# Designing a nanobody against a DUF1566 protein

The target is a DUF1566 domain-containing protein from Polaromonas sp. CF318: MTAPAYNFNGRWGEYDQNVIGAQSRTDGVANTIAMAEAGSEIALKVLHLDFDGLKDLFIPSQTQLQHAYAVAPECFEKTGWYWSSTQGSRYNAFVQHFEYGCSDWLLKASEFRVRAFRAIPL

The starting nanobody, numbered sequentially along its chain: EVQLVESGGGLVQPGGSLRLSCAASGGTISNYIIGWFRQAPGKEREFVAAIKPRVGNTAYADSVKGRFTISADNSKNTAYLQMNSLKPEDTAVYYCAKENRGDSVDWGQGTLVTVSS

Here is the predicted structure of the unmutated complex.
């Protein structure tokens, strides 16, 4: 599910930019691709990550982050927000906090932590 | 019917500071996103900073990070832009803006900031 423990900070996208195709609450792969096609630096960075051949990384969707909190919260930093790839509006995207499981929809031009996930073959 | 009134613009030397205010009436700023934008002569209006006052979440354009600070005082229904280390490139008319539901935006009238020797 998650990639190796690598975190970086960045903005989700530009202020007031609607990214068509990044609205899925469940499909972080599709969202991340849409973000990268719209020029999102965090999405471009995640899609270009290569940990010794480990590719196919993505920014988790809302439900993928919420699931990570439910099953493995100890794998995440307790402080600060993590970006999801789920856009709420042209202004906001979903964020997750791992101390008590709080979530919010925060300004896309803010800088928050990004943790790449990997697709697990069926 | 929410009205925004900017103030605090003026002439300042490079390296100086100004504090802009955006006072709102007819609505409570904590229910909205409040932003500052600027427009220099012959250029398009550009984003400067935004705040969600309810939670204190802020965002900044790269050109002003570390120099400008956006804040809000919910009890005074006012947002502020503290501008430090001003440069001639910061010369512009600065507009306060409020995002409404449905993505419409209400704009103030603007306040001129001139950074010049």
């Amino acid at each position: 599910m998650t990639a190796p423990a690598y975190n970086f900070n960045g903005r989700w996208g530009e202020y007031d930019q609607n990214v068509i195709g990044a609205q899925s609450r469940t499909d972080g792969v599709a969202n991340t691709i849409a973000m990268a096609e719209a020029g999102s630096e965090i999405a471009l960075k995640v899609l270009h990550l290569d940990f010794d051949g480990l590719k196919d990384l993505f920014i988790p969707s809302q439900t993928q982050l919420q699931h990570a909190y439910a099953v493995a919260p100890e794998c995440f930093e307790k402080t600060g927000w993590y970006w999801s790839s789920t856009q709420g509006s042209r202004y906001n995207a979903f964020v997750q906090h791992f101390e008590y499981g709080c979530s919010d929809w925060l300004l896309k031009a803010s800088e928050f932590r990004v943790r790449a996930f990997r697709a697990i073959p069926l | 019917e929410v009205q925004l009134v900017e103030s605090g613009g003026g002439l300042v030397q490079p390296g100086g500071s100004l504090r802009l205010s955006c006072a709102a009436s007819g609505g409570t700023i904590s229910n909205y996103i409040i932003g500052w934008f600027r427009q220099a002569p012959g250029k398009e209006r550009e984003f400067v900073a935004a705040i969600k006052p309810r939670v204190g979440n802020t965002a900044y354009a790269d050109s002003v990070k570390g120099r400008f600070t956006i804040s809000a005082d919910n009890s005074k229904n006012t947002a502020y832009l503290q501008m430090n280390s001003l440069k001639p490139e910061d010369t512009a008319v600065y507009y306060c803006a409020k995002e409404n539901r449905g993505d419409s935006v209400d704009w103030g009238q603007g306040t001129l900031v001139t950074v010049s020797s």

All structures and outcomes here come from computational prediction, not from an assay.

## 1. A50->T + A59->F

In the nanobody's CDR2, A50 rests against target Y15, and A59 against target L107 and A109. The variant scores far below its parent, the starting design, and has no reliable docked structure. These alanines may leave little room for larger side chains.

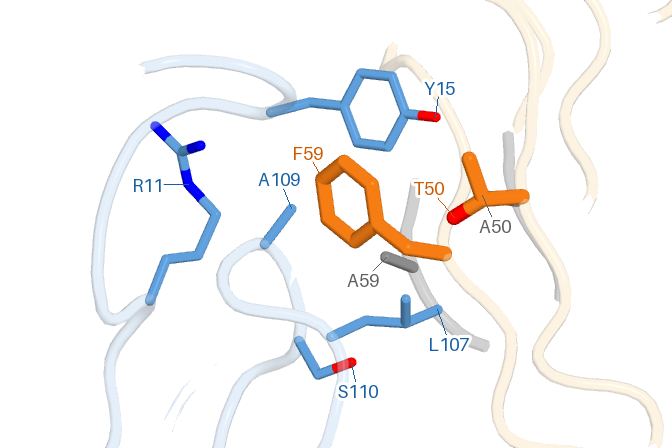
A50->T + A59->F near target Y15, L107 and A109, with old side chains gray, new ones orange and target residues blue. Here and below, any dashes link polar atoms that lie close in one sampled model; only those that persist from model to model count as bonds in the text.

## 2. N57->Y + A59->P + D103->S

Besides A59, this variant changes CDR2's N57, which touches target L106 and L107 and hydrogen-bonds to S110 and the L107 backbone. In CDR3, D103 forms a salt bridge with target R90. The combination is predicted to be severely damaging, and its placement is uncertain. Lost polar bonds or a backbone strained by proline could be responsible.

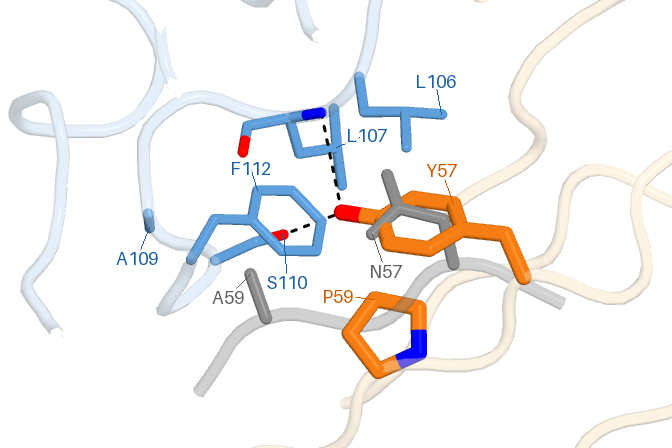
N57->Y + A59->P beside target L106, L107, A109 and S110.

## 3. N57->H + E99->V

N57 is replaced along with CDR3's E99, which lies against target Y91. Predicted binding weakens sharply, leaving no dependable model of the complex. Histidine is polar, but its ring may not reproduce asparagine's hydrogen-bond geometry.

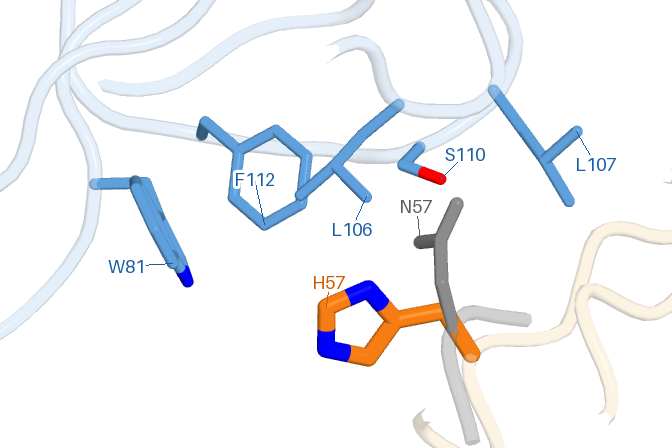
N57->H near target L106, L107 and S110.

## 4. I51->V + N57->F + E99->F

CDR2's I51 only grazes target L107, while N57 and E99 hold the contacts just described. This variant scores below the parent.

F57 lies against target L106, L107, S110 and F112, and F99 against Y15 and Y91. Binder K52 gains a salt bridge to target D104 but loses its bond to the W105 backbone, and both hydrogen bonds at position 57 disappear. The added nonpolar contact apparently fails to repay these losses.

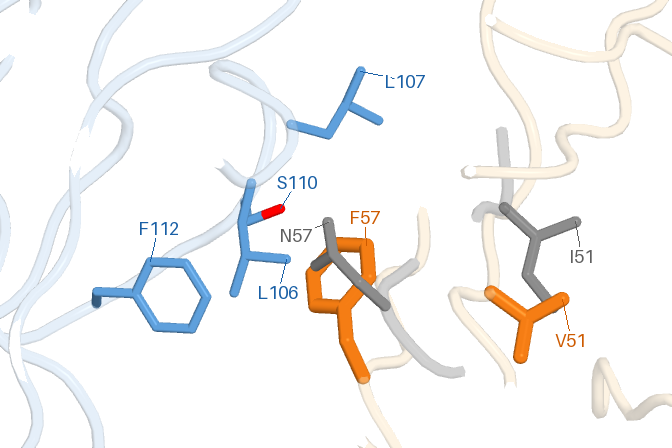
I51->V + N57->F with target L106, L107, S110 and F112.

## 5. N57->D + A59->S

Both CDR2 residues border target L107, and both replacements are close in size to the originals. They are predicted to weaken binding greatly, and no trustworthy pose emerges. Bulk is an unlikely cause. Aspartate lacks asparagine's hydrogen-bond donor, and serine brings a hydroxyl to a nonpolar patch.

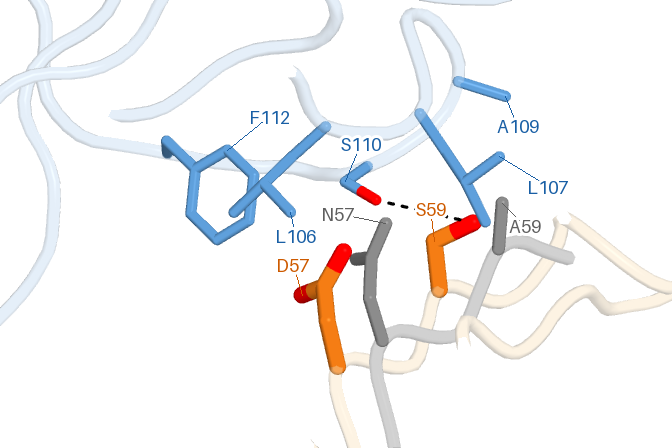
N57->D + A59->S near target L107, A109 and S110.

## 6. I33->Y + V105->W

CDR1's I33 contacts target Y91 and L107, while CDR3's V105 brushes Y91. The pair scores far below the parent and cannot be placed with confidence. Either large ring might crowd the surface around Y91.

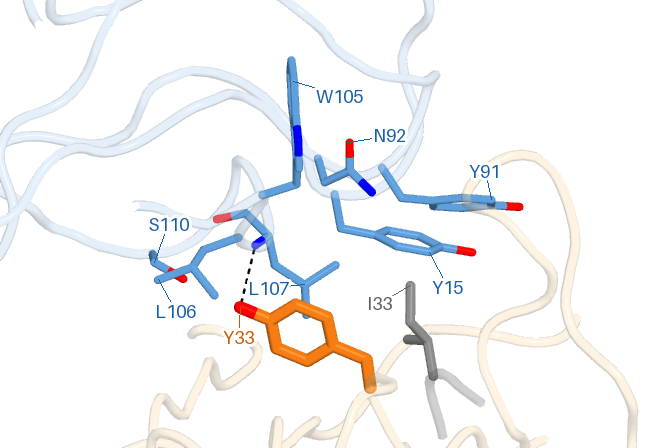
I33->Y among target Y15, Y91, N92 and L107.

## 7. I33->L + K52->H + D103->R

I33 and D103 change together with CDR2's K52, which touches target L107 and hydrogen-bonds to the W105 backbone. The predicted damage is large, and the binding mode is unresolved. Arginine would put a positive charge beside target R90, and histidine may lack lysine's reach.

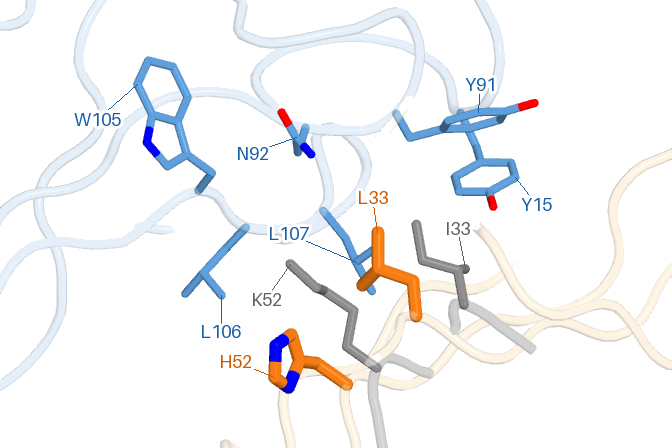
I33->L + K52->H near target Y91, W105 and L107.

## 8. K52->L + N57->L + A59->M

All three original CDR2 residues touch target L107. This variant falls far below the parent, without a credible pose. Leucine side chains cannot hydrogen-bond, so the links to target W105, L107 and S110 are probably lost.

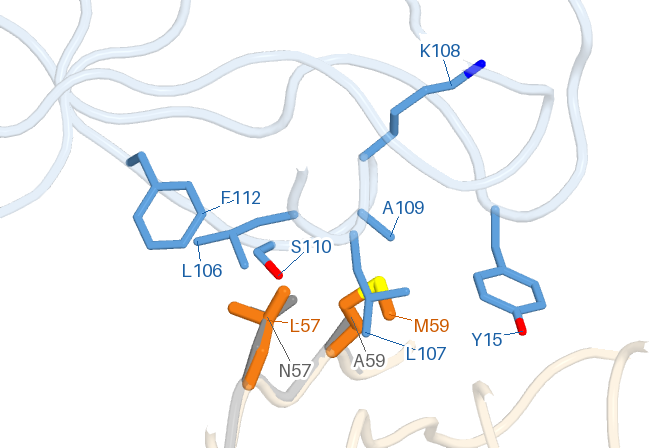
N57->L + A59->M overlaid on the parent's pose, near target L106, L107, A109 and S110.

## 9. A50->W + V55->L + E99->V

A50 meets target Y15, E99 meets Y91, and CDR2's V55 skims target D104 and L106. The result is a steep drop in predicted binding, with no settled placement. Tryptophan may not fit at position 50, although the other replacements could contribute.

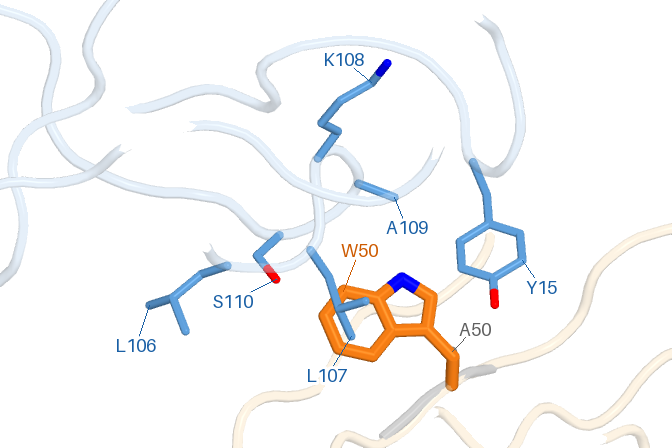
A50->W overlaid on the parent's pose, near target Y15 and L107.

## 10. T58->I + D103->N + V105->A

The backbone of CDR2's T58 hydrogen-bonds to target S110, D103 pairs with R90, and V105 lightly touches Y91. The combination is predicted to be advantageous and becomes the new parent.

N103 gives up the salt bridge but lies against target S89 and R90, with hydrogen bonds involving its own backbone and that of R90. I58 and A105 make only slight contact. Elsewhere, binder K52 pairs with target D104, framework F37 reaches D16, and I33 trades Y91 for Y15. A neutral amide may suit this target loop, but no single replacement can be credited.

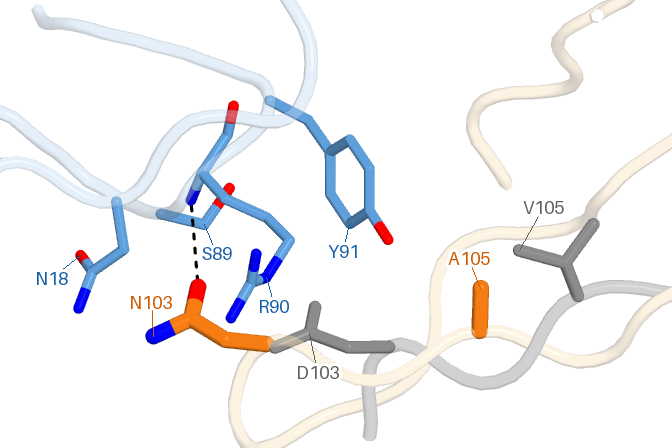
D103->N + V105->A beside target S89, R90 and Y91.

## 11. E99->Q + S104->T

In the new parent, E99 touches target Y91 and hydrogen-bonds to S89, while the backbone of CDR3's S104 bonds to Y91. The replacements are predicted to be tolerated, scoring about level with the parent, which is retained.

Q99 now hydrogen-bonds to target Y15 and contacts both tyrosines. T104 keeps the backbone bond, and binder I33 loses Y15. Exchanging one polar partner for another seems to be an even trade.

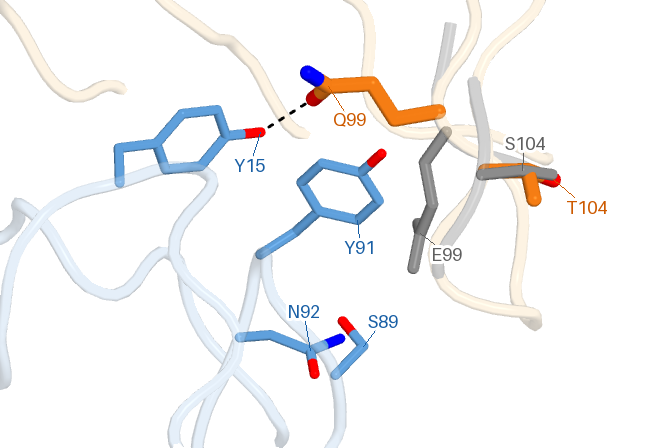
E99->Q + S104->T with target Y15, S89 and Y91.

## 12. I51->V + R54->K + E99->L

I51 grazes target L107, CDR2's R54 has no lasting target contact, and E99 bonds to S89. Together the replacements are predicted to weaken binding.

V51 and K54 leave their contacts essentially unchanged. L99 touches target Y15 and Y91 but cannot hydrogen-bond through its side chain, and binder N103 loses a backbone bond to R90. Position 99 may need a polar tip, since every variant with a nonpolar residue there has scored lower.

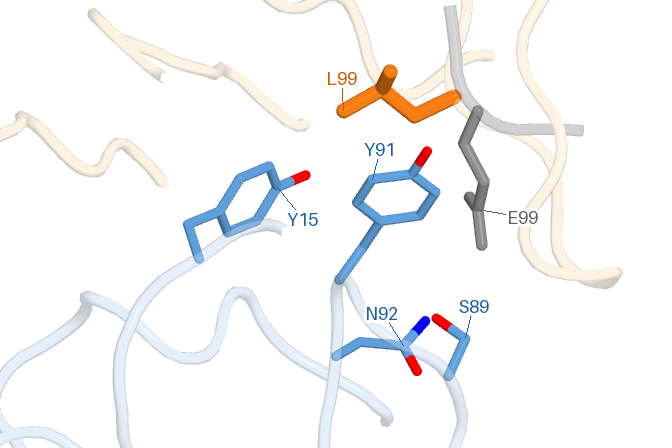
E99->L near target Y15, S89 and Y91.

## 13. E99->Q + R101->E + S104->T

The replacements of variant 11 return, joined by one at CDR3's R101, which makes no stable target contact. This variant scores above the parent and takes its place.

Q99 again bonds to target Y15, T104 only brushes Y91, and E101 stays off the target. The comparison with variant 11 attributes the gain to R101->E in this background. Contacts do not explain it, though altered charge or loop shape might.

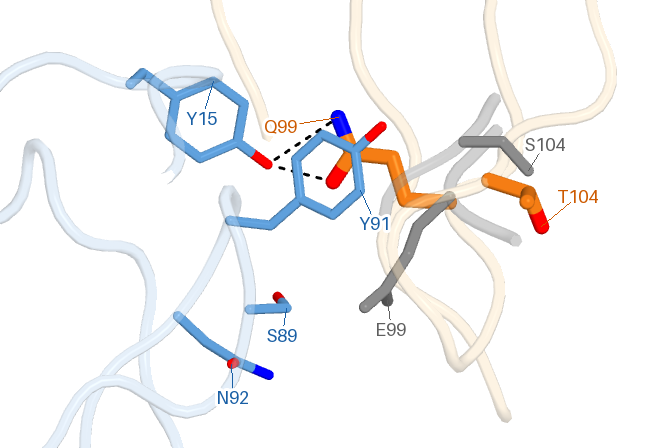
E99->Q + S104->T near target Y15, Y91 and N92.

## 14. Q99->E + N103->D + T104->S

Three CDR3 positions revert to their starting residues. In the parent, Q99 bonds to target Y15, N103 bonds to the R90 backbone, and T104 skims Y91. The reversion is predicted to be damaging.

E99 keeps only target Y91. D103 has a backbone bond to R90 but loses S89 and forms no salt bridge. Because the exchanges at 99 and 104 were neutral in variant 11, N103->D is the likeliest cause, though it is not tested alone.

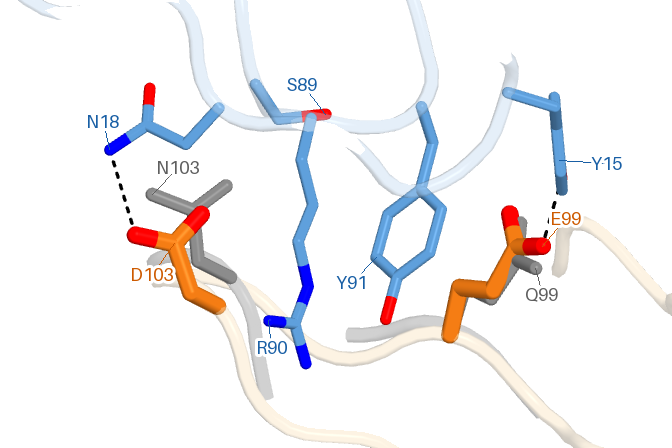
Q99->E + N103->D with target Y15, S89, R90 and Y91.

## 15. I33->A + A59->M + Q99->I

I33 and A59 both contact target L107, and Q99 contacts Y15 and Y91. The variant scores far below the parent and yields no convincing complex. A cavity at 33, crowding at 59 or the lost hydrogen bond at 99 could each contribute.

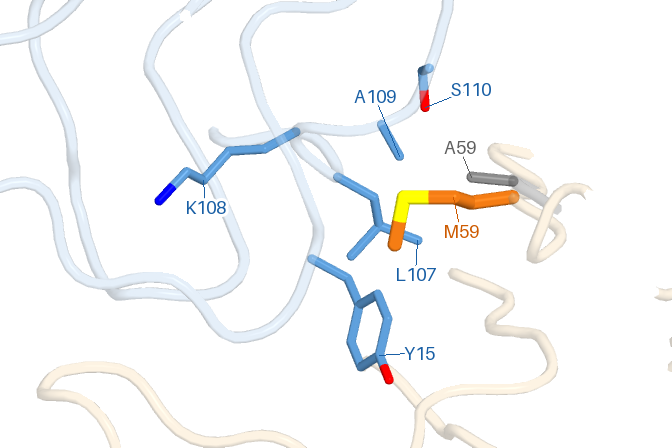
A59->M beside target L107 and A109.

## 16. I34->M + G102->D

Neither CDR1's I34 nor CDR3's G102 keeps a regular contact with the target. The pair is predicted to strengthen binding and is carried forward.

The new residues also stay off the target, but neighboring I33 gains contact with target N92. The effect is probably indirect, perhaps through loop positioning, and cannot be assigned to either replacement.

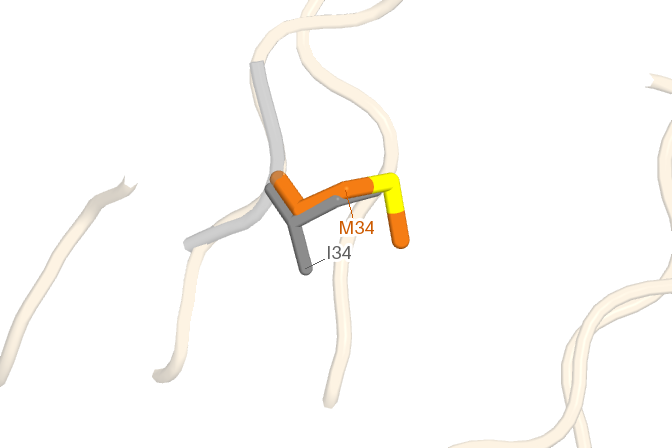
I34->M, with no target residue close enough to be drawn.

## What the predictions favor

The best design is variant 16, which scores far above the start and has a confidently predicted interface. It carries I34->M + T58->I + E99->Q + R101->E + G102->D + D103->N + S104->T + V105->A.

Its sequence is: EVQLVESGGGLVQPGGSLRLSCAASGGTISNYIMGWFRQAPGKEREFVAAIKPRVGNIAYADSVKGRFTISADNSKNTAYLQMNSLKPEDTAVYYCAKQNEDNTADWGQGTLVTVSS

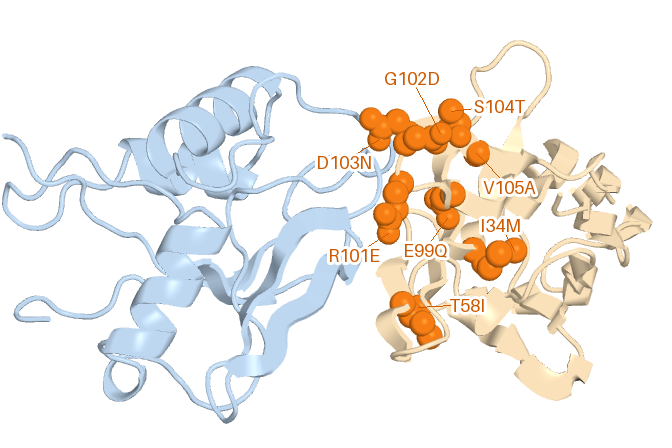
The final complex, with the target pale blue, the binder pale orange and side chains that differ from the start as orange spheres.

The predictions favor keeping the CDR2 contacts along target residues 104 to 110. Binder K52 pairs with D104 and bonds to the W105 backbone, while N57's amide bonds to S110 and the L107 backbone. Small, nonpolar A50 and A59 fit against L107, joined by CDR1's I33. In the framework, F37 and F47 cover target Y15, and D62 pairs with R11.

In CDR3, the favored design has a polar residue at 99, next to target Y15 and Y91, and a neutral amide at 103, next to S89 and R90. Acidic residues at 101 and 102 accompany gains without direct contact.

The predictions argue against enlarging positions 50 or 59, replacing I33, K52 or N57, making 99 nonpolar, or placing a positive charge at 103. Each of these changes came with others, so the warnings apply most firmly to the combinations tried.